Interviewer: The target is the ribosomal protein S18 acetylase RimI from Bacteroidota: MNFRKATINDVSIIVEMIADDELGKKRENFQVPLPNEYLNAFDKIHSDQNQELIVVENENAEIIGTLQLSFIQYLTYRGGIRAQIEAVRIRKDKRGLGIGKTMFEWAINRAKERNAHLLQLTTDKKRPKAIKFYEDLGFKATHEGMKMHFK

The starting design is a 92-residue minibinder: SDVKVKAVVNGYIKHLERKHGGEEKLAEFIRTASRKELLELFEKFAKQMAKSYGKKDAEKGLKYLAAELEKYAKDAGLLTEIVKEIIKKLRQ

Folding the sequences together gives this model.
């Protein structure tokens, strides 16, 4: 598997993957041709040194997964950098093959390379099997996530 | 921009390939489709492009899409003529 930064030509398949479940279908507006709002967001991500939108390719250069890393500078922890992983998706026909573990292991190593002092994520409380998956990778569920939606 | 339009059109072509079952199946569809079917395909694309990107980028997208698919068309210039018709309507 090959991990690389997304290019503008990858954006349509990335959005297709993040929209490919019941929650994603309601949250996202995946259309073909791709709506401009996604390309505008990509421009901002691509120009931001602290945003890494990643695609995962198989041996045939087919895109089989995606993830996004954010690197956030804080004063706390003596000027620590926190890495945050979001929007981890595996192409529907490639799920259940251990690819998810490899993607998170890559992200953990990338966070260390960028000198982050921790890597954080959130997960749906309704998916208890996911909690064990993350704990087996070395994550600890030490805090509550709080969200306020303005839309 | 031309870069965004080309990326969107390339993504649309890949979508068509998946919908039809691969590049060869898309090529067969373009080769055998009626003029009406091809017109409907390009009009649907143009409408969505214009909605998201405006008329000028929709015209650029139509031209790029036709250029990429022309190699599959049963008659030379068929897609180009369809695009000219749609562009005329967009400019009204």
């Amino acid at each position: 598997m090959n991990f690389r930064k997304a290019t503008i030509n990858d954006v349509s398949i990335i959005v297709e993957m993040i929209a490919d479940d019941e929650l994603g279908k309601k949250r996202e507006n995946f259309q073909v041709p791709l709506p401009n709002e996604y390309l505008n967001a990509f421009d901002k991500i691509h120009s931001d040194q602290n945003q890494e939108l990643i695609v995962v390719e198989n041996e045939n250069a087919e895109i089989i997964g995606t993830l996004q890393l954010s690197f956030i500078q804080y004063l706390t922890y003596r000027g620590g950098i926190r890495a945050q992983i979001e929007a981890v998706r595996i192409r529907k026909d490639k799920r259940g093959l251990g690819i998810g573990k490899t993607m998170f292991e890559w992200a953990i190593n990338r966070a260390k390379e960028r000198n982050a002092h921790l890597l954080q994520l959130t997960t749906d409380k309704k998916r208890p099997k996911a909690i064990k998956f993350y704990e087996d990778l070395g994550f600890k569920a030490t805090h509550e996530g709080m969200k306020m939606h303005f839309k | 921009s031309d870069v965004k339009v080309k990326a969107v059109v390339n993504g649309y072509i890949k979508h068509l390939e998946r919908k039809h079952g691969g590049e060869e199946k898309l090529a067969e569809f373009i080769r055998t489709a009626s003029r009406k079917e091809l017109l409907e395909l390009f009009e649907k694309f143009a409408k969505q492009m214009a909605k998201s990107y405006g008329k000028k980028d929709a015209e650029k997208g139509l031209k790029y899409l036709a250029a990429e698919l022309e190699k599959y068309a049963k008659d030379a210039g068929l897609l180009t003529e369809i695009v000219k018709e749609i562009i005329k309507k967009l400019r009204q």

Where do they meet?

Designer: The binder's first and third helices lie against a target loop, Phe30 to Pro35, and the helices bearing Ile8 to Glu16 and Asn36 to Asp43. Every structure and outcome here is a computed prediction, not a measurement.

Interviewer: Would changing the binder's alanine 7 to leucine, phenylalanine 45 to histidine and methionine 49 to isoleucine be a gain or a loss?

Designer: A large predicted loss, with no reliable binding pose. Ala7 originally rests on target Ile8, and Phe45 and Met49 on target Pro33. These nonpolar contacts may be sensitive to shape, but no single replacement can be blamed.

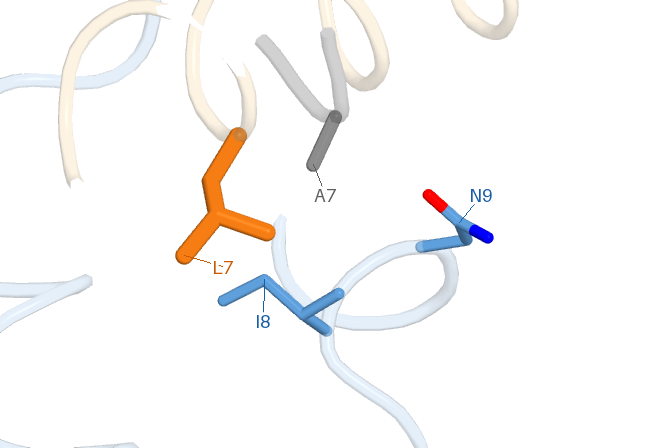
Alanine 7 to leucine near target Ile8 and Asn9, with the old side chain gray, the new one orange and target residues blue. The close-ups each come from a single predicted structure, whose polar contacts are dashed; the text goes by what most predictions agree on, which may be fewer bonds.

Interviewer: Will lysine 4 to leucine, with asparagine 10 to serine, strengthen engagement?

Designer: No, predicted binding is far weaker and the pose uncertain. Lys4 lies against target Leu39, hydrogen-bonds to Asn40 and forms a salt bridge with Asp43, while binder Asn10 only grazes target Asn9. Leucine cannot make those polar bonds, so it is the likelier culprit.

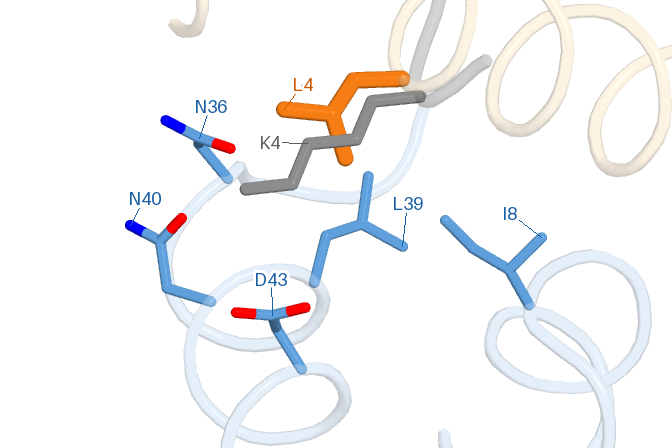
Lysine 4 to leucine near target Leu39, Asn40 and Asp43.

Interviewer: How does tyrosine 53 to phenylalanine affect affinity?

Designer: Predicted affinity decreases, and the mutant has no dependable pose. Tyr53 packs against target Leu34, Asn36 and Leu39 and hydrogen-bonds to the backbone of the first two. Phenylalanine lacks only the hydroxyl, suggesting that this group helps anchor the binder.

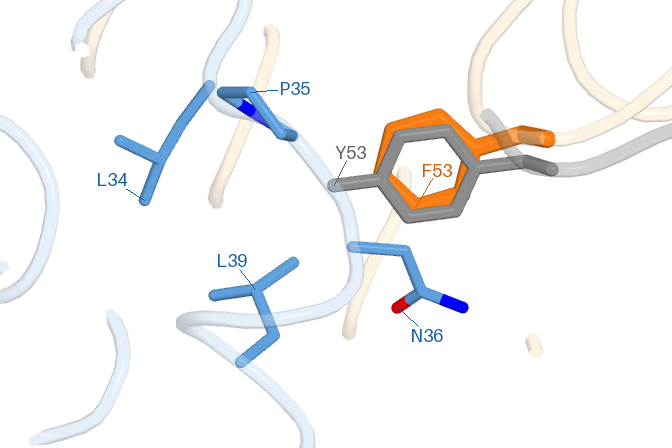
Tyrosine 53 to phenylalanine beside target Leu34, Pro35, Asn36 and Leu39.

Interviewer: Is valine 8 to alanine a gain or a loss?

Designer: A predicted gain, so this becomes the working design. Valine presses on target Pro33 and Leu39, whereas alanine just brushes them. Binder Tyr53 picks up target Pro35 and loses its bond to Asn36. The smaller side chain may let the helices settle more comfortably.

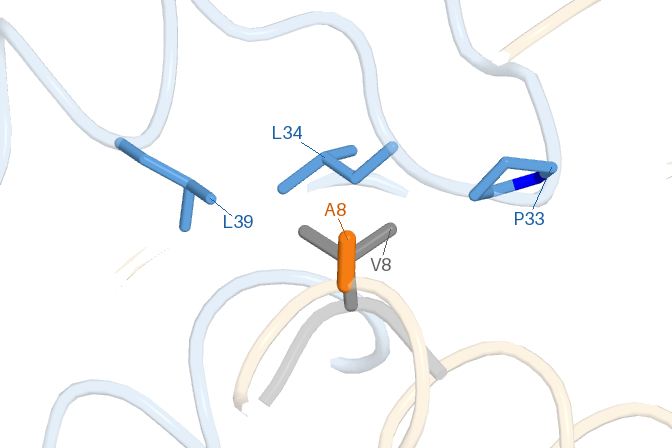
Valine 8 to alanine facing target Pro33, Leu34 and Leu39.

Interviewer: Will alanine 7 to glutamate, arginine 18 to isoleucine and tyrosine 53 to phenylalanine give stronger binding?

Designer: No, weaker in the prediction, with no clear pose. This puts a charge beside target Ile8, removes the partner for a salt bridge with target Glu16, and drops the hydroxyl that binds target Leu34. The last replacement is unfavorable alone, so the others remain hard to judge.

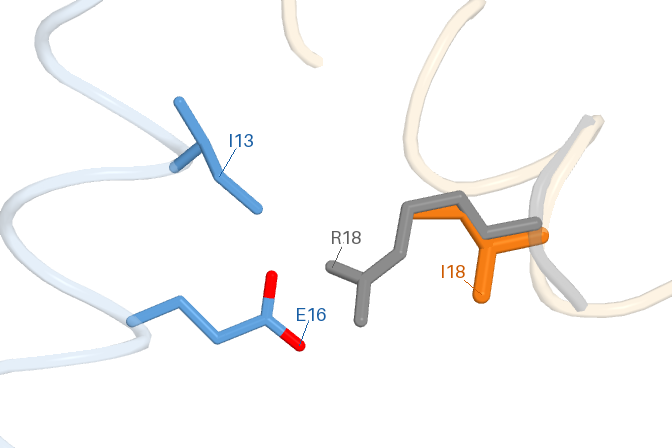
Arginine 18 to isoleucine near target Ile13 and Glu16, with the mutant overlaid on the earlier design's pose.

Interviewer: What do tyrosine 12 to phenylalanine and alanine 66 to leucine do to affinity?

Designer: Predicted affinity increases, and both are carried forward. Either ring at 12 sits against target Val32 and Pro33, while position 66 has no lasting target contact. Phenylalanine may suit that nonpolar patch, or leucine may support the fold, but the contacts don't settle it.

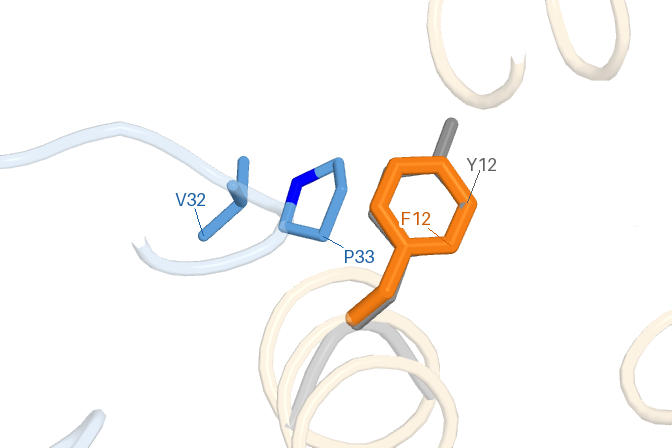
Tyrosine 12 to phenylalanine against target Val32 and Pro33.

Interviewer: Would lysine 4 to arginine be a gain or a loss?

Designer: A predicted loss. Arginine keeps the contacts with target Leu39, Asn40 and Asp43, and adds a hydrogen bond to Asn36, so the contacts don't explain it. Positive charge alone is apparently not enough.

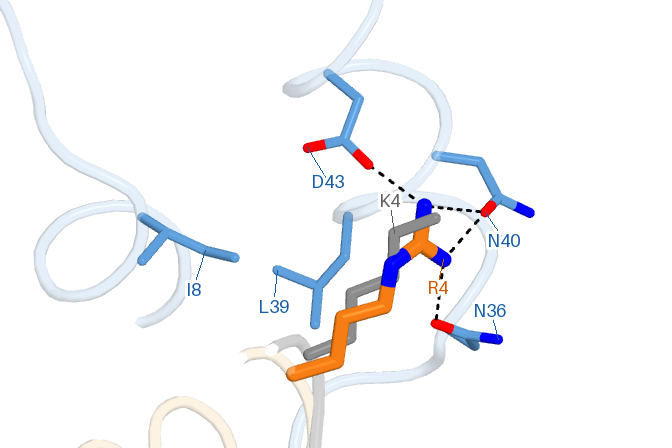
Lysine 4 to arginine near target Asn36, Leu39, Asn40 and Asp43.

Interviewer: Will phenylalanine 12 to leucine, plus serine 52 to methionine, tighten binding?

Designer: No, it is modelled as much weaker. Leu12 keeps target Val32 but loses Pro33. Met52 trades serine's hydrogen bond to the target's Asn36 backbone for packing on Gln31, Pro33 and Pro35. Binder Gln48 loses target Gln31, while binder Asn10 gains a bond to target Asn9. Either replacement could be responsible.

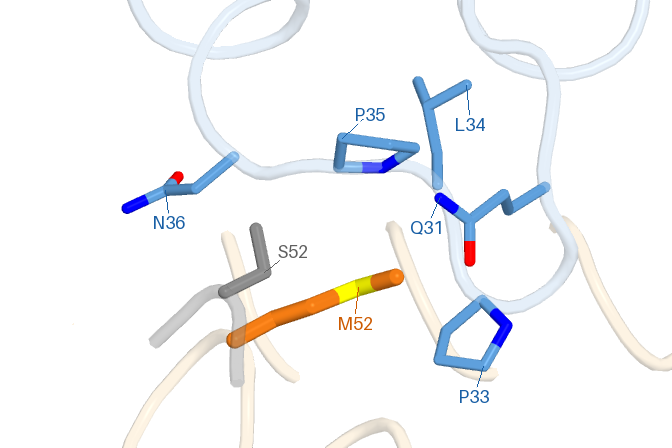
Serine 52 to methionine beside target Gln31, Pro33, Pro35 and Asn36.

Interviewer: What is the effect of tyrosine 53 to histidine on affinity?

Designer: None discernible in the prediction, so tyrosine stays. Histidine loses target Leu39 but keeps the backbone bond to Leu34 and adds one to Asn36, as binder Ser52 loses its own. Given the phenylalanine result, hydrogen bonding seems to be what this ring needs.

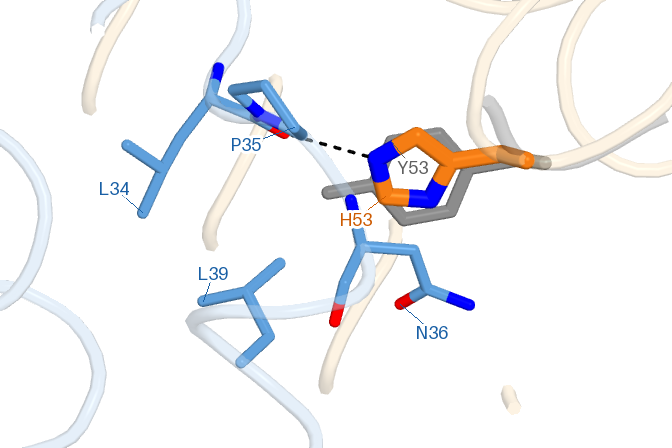
Tyrosine 53 to histidine beside target Leu34, Asn36 and Leu39.

Interviewer: Is histidine 15 to tyrosine a gain or a loss?

Designer: A computed gain, and it joins the working design. Histidine touches only target Val32, while tyrosine also reaches Glu16 and Phe30. The larger ring probably covers this surface between loop and helix more fully.

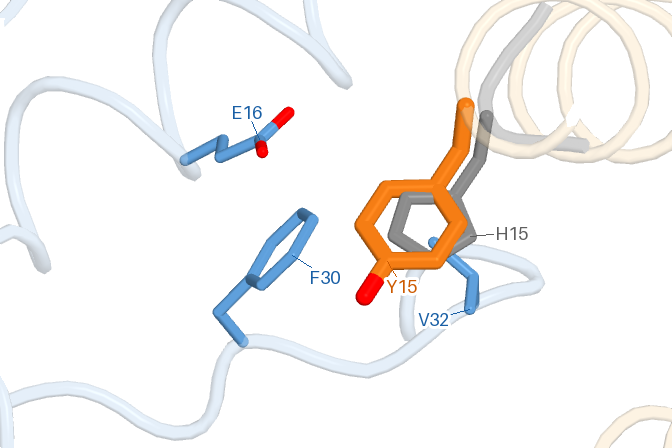
Histidine 15 to tyrosine among target Glu16, Phe30 and Val32.

Interviewer: Will lysine 4 to asparagine, alanine 7 to leucine and glycine 11 to histidine strengthen engagement?

Designer: No, predicted binding is far weaker. Asn4 holds none of lysine's contacts. Leu7 adds target Leu39, and His11, where glycine scarcely meets the target, reaches Ile8, Asn9 and Ser12. But binder Phe12 leaves target Pro33, and binder Ser52 and Tyr53 lose their backbone bonds. Added bulk, the missing lysine or both may unseat the binder.

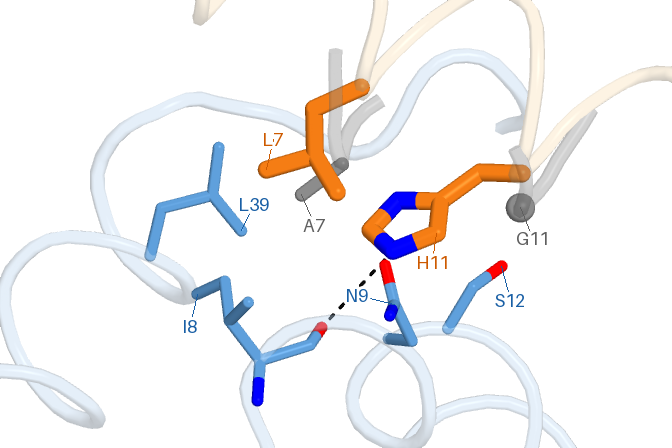
Glycine 11 to histidine and alanine 7 to leucine near target Ile8, Asn9, Ser12 and Leu39.

Interviewer: How does affinity respond to leucine 16 to phenylalanine, phenylalanine 29 to tyrosine and threonine 80 to glutamate?

Designer: It is predicted to increase, and all three are kept. None of the old residues touches the target consistently, and of the new ones only Phe16 skims target Val32. The contacts offer little explanation, though an effect through the binder's fold is possible.

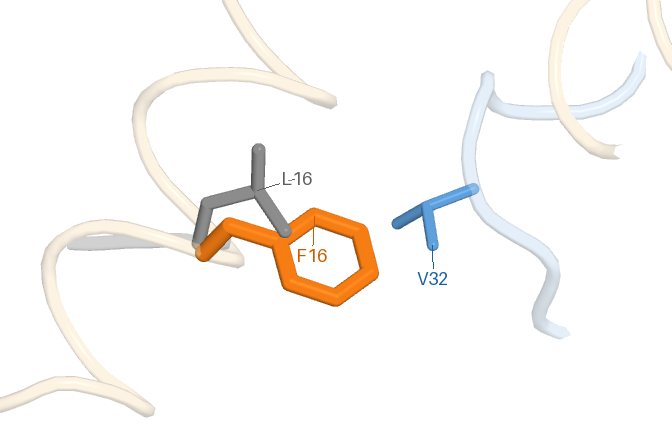
Leucine 16 to phenylalanine near target Val32.

Interviewer: Would going back, alanine 8 to valine and tyrosine 15 to histidine, be a gain or a loss?

Designer: A predicted loss, consistent with the earlier single replacements. Val8 again presses on target Pro33 and Leu39, and His15 hydrogen-bonds to target Glu16 while touching Phe30 and Val32. Binder Tyr53 regains its bond to target Asn36, but binder Gln48 and Ser52 lose theirs to the Pro33 and Asn36 backbone, suggesting a poorer fit.

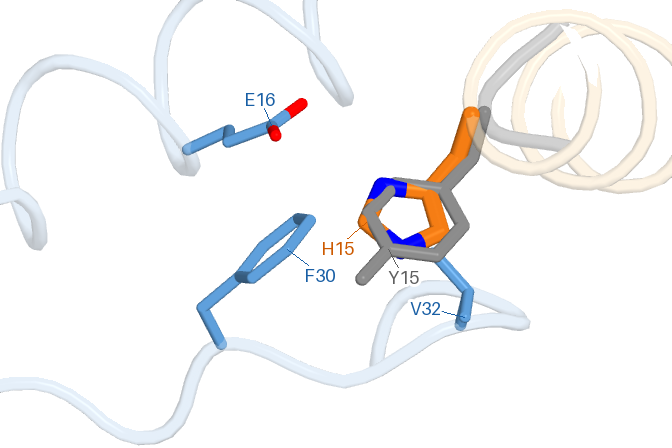
Tyrosine 15 to histidine among target Glu16, Phe30 and Val32.

Interviewer: Will lysine 89 to glutamate make binding stronger?

Designer: No, about as strong in the prediction, so lysine stays. Neither residue engages the target from this spot in the fifth helix, which probably explains why reversing the charge matters little.

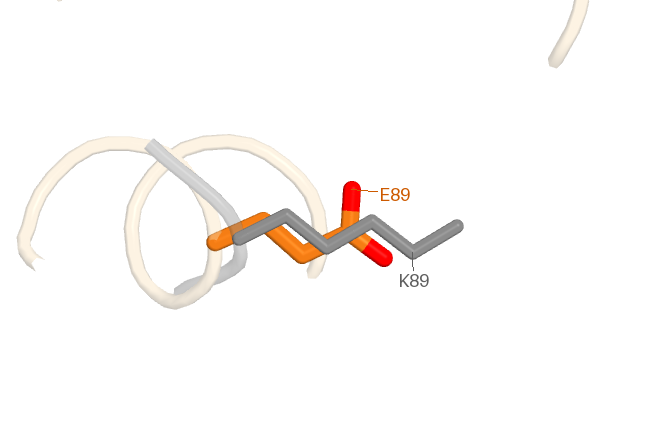
Lysine 89 to glutamate, with no target residue close enough to draw.

Interviewer: What do tyrosine 15 to methionine and tyrosine 53 to phenylalanine do to affinity?

Designer: Predicted affinity falls sharply. Met15 still touches target Glu16, Phe30 and Val32, and Phe53 still touches Asn36 and Leu39. However, binder positions 48, 52 and 53 all lose their bonds to the target backbone. That fits a role for the Tyr53 hydroxyl, although methionine may contribute.

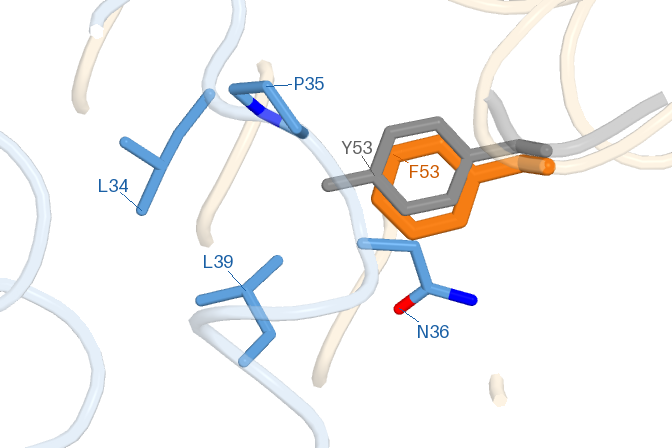
Tyrosine 53 to phenylalanine beside target Leu34, Pro35, Asn36 and Leu39.

Interviewer: Is isoleucine 86 to valine a gain or a loss?

Designer: Neither, by prediction, and isoleucine is retained. Both make no steady target contact, and the fifth helix seems to tolerate the slightly smaller side chain.

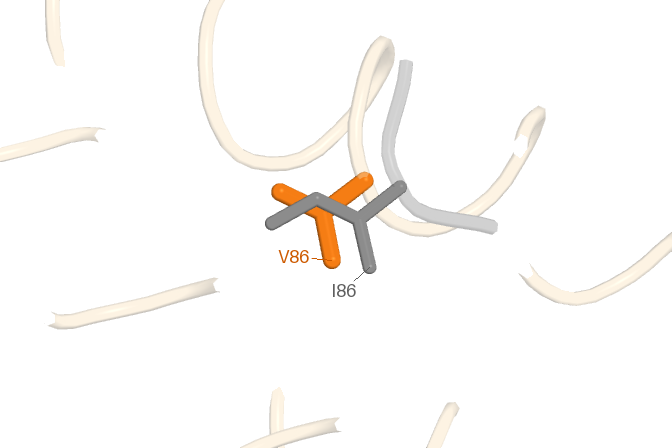
Isoleucine 86 to valine, with no target residue near enough to show.

Interviewer: Will alanine 7 to glutamate, by itself, strengthen engagement?

Designer: No, binding is expected to be far weaker. Glutamate touches target Asn9 as well as Ile8, but binder Val3 loses its hold on Ile8. A longer, charged side chain probably crowds this nonpolar spot without finding a compensating partner.

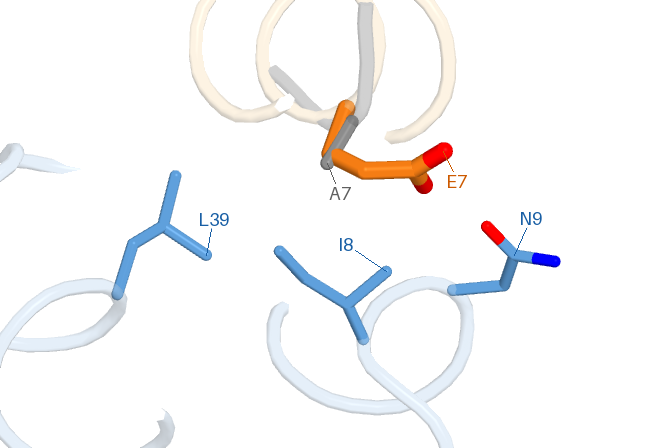
Alanine 7 to glutamate near target Ile8, Asn9 and Leu39.

Interviewer: How do arginine 18 to glutamine, phenylalanine 45 to leucine and serine 52 to glutamate affect affinity?

Designer: Predicted affinity drops greatly. Gln18 gives up the salt bridge with target Glu16 and reaches Ile63. Leu45 keeps target Pro33, and Glu52 keeps the bond to target Asn36. Binder Lys14 now pairs with target Asp10 but nears the like-charged target Arg4, while binder Val3 and Tyr53 lose target Ile8 and Leu39, respectively. The binder appears to shift, with no one replacement clearly responsible.

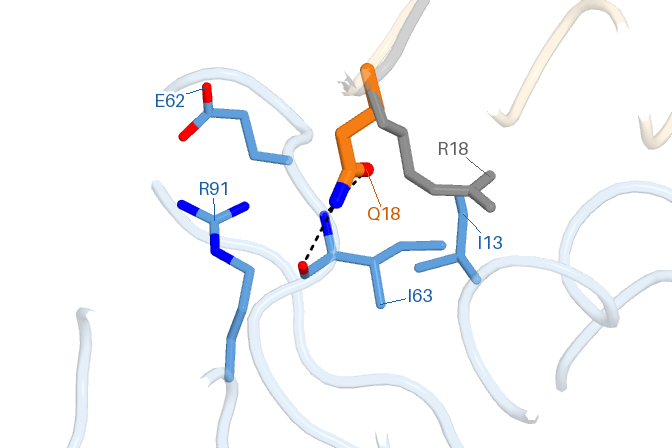
Arginine 18 to glutamine near target Ile13, Glu62, Ile63 and Arg91, with the old binder overlaid on the new pose.

Interviewer: Which design is best overall?

Designer: The one carrying Ala8, Phe12, Tyr15, Phe16, Tyr29, Leu66 and Glu80. It is predicted to bind far better than the start, with a confidently modelled interface: SDVKVKAAVNGFIKYFERKHGGEEKLAEYIRTASRKELLELFEKFAKQMAKSYGKKDAEKGLKYLLAELEKYAKDAGLLEEIVKEIIKKLRQ

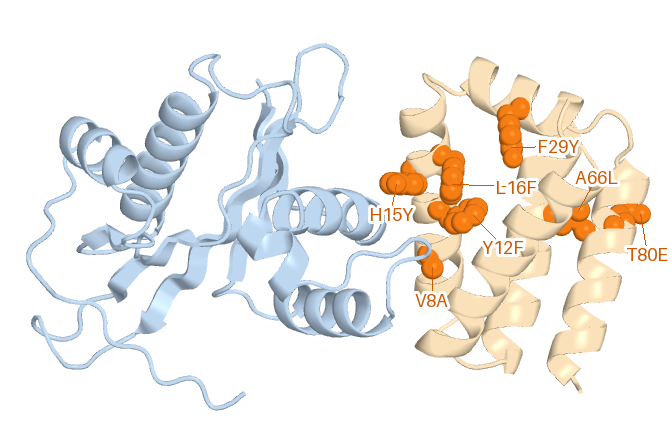
The whole final complex, with the target pale blue, the binder pale orange and side chains that differ from the start as orange spheres.

Interviewer: So what does this target want from a binder?

Designer: The predictions favor nonpolar cover for the target's Val32 and Pro33, supplied by binder Phe12, Phe45 and Met49, with Tyr15 extending it to target Phe30 and Glu16. They favor small residues at binder positions 7 and 8, with Val3 and Ala7 resting on target Ile8.

Polar anchors surround that patch. Binder Lys4 pairs with target Asn40 and Asp43, and binder Arg18 with target Glu16. Binder Gln48, Ser52 and Tyr53 hydrogen-bond to the target backbone between Pro33 and Asn36, and histidine serves about as well at 53. The evidence for positions 18, 45, 49 and 52 comes only from contacts and combined replacements, and Val3 and Gln48 are never varied.

The predictions disfavor glutamate at 7, valine at 8, phenylalanine at 53, and even arginine in place of Lys4. Extra contacts are no guarantee of improvement, especially when they come at the cost of those anchors.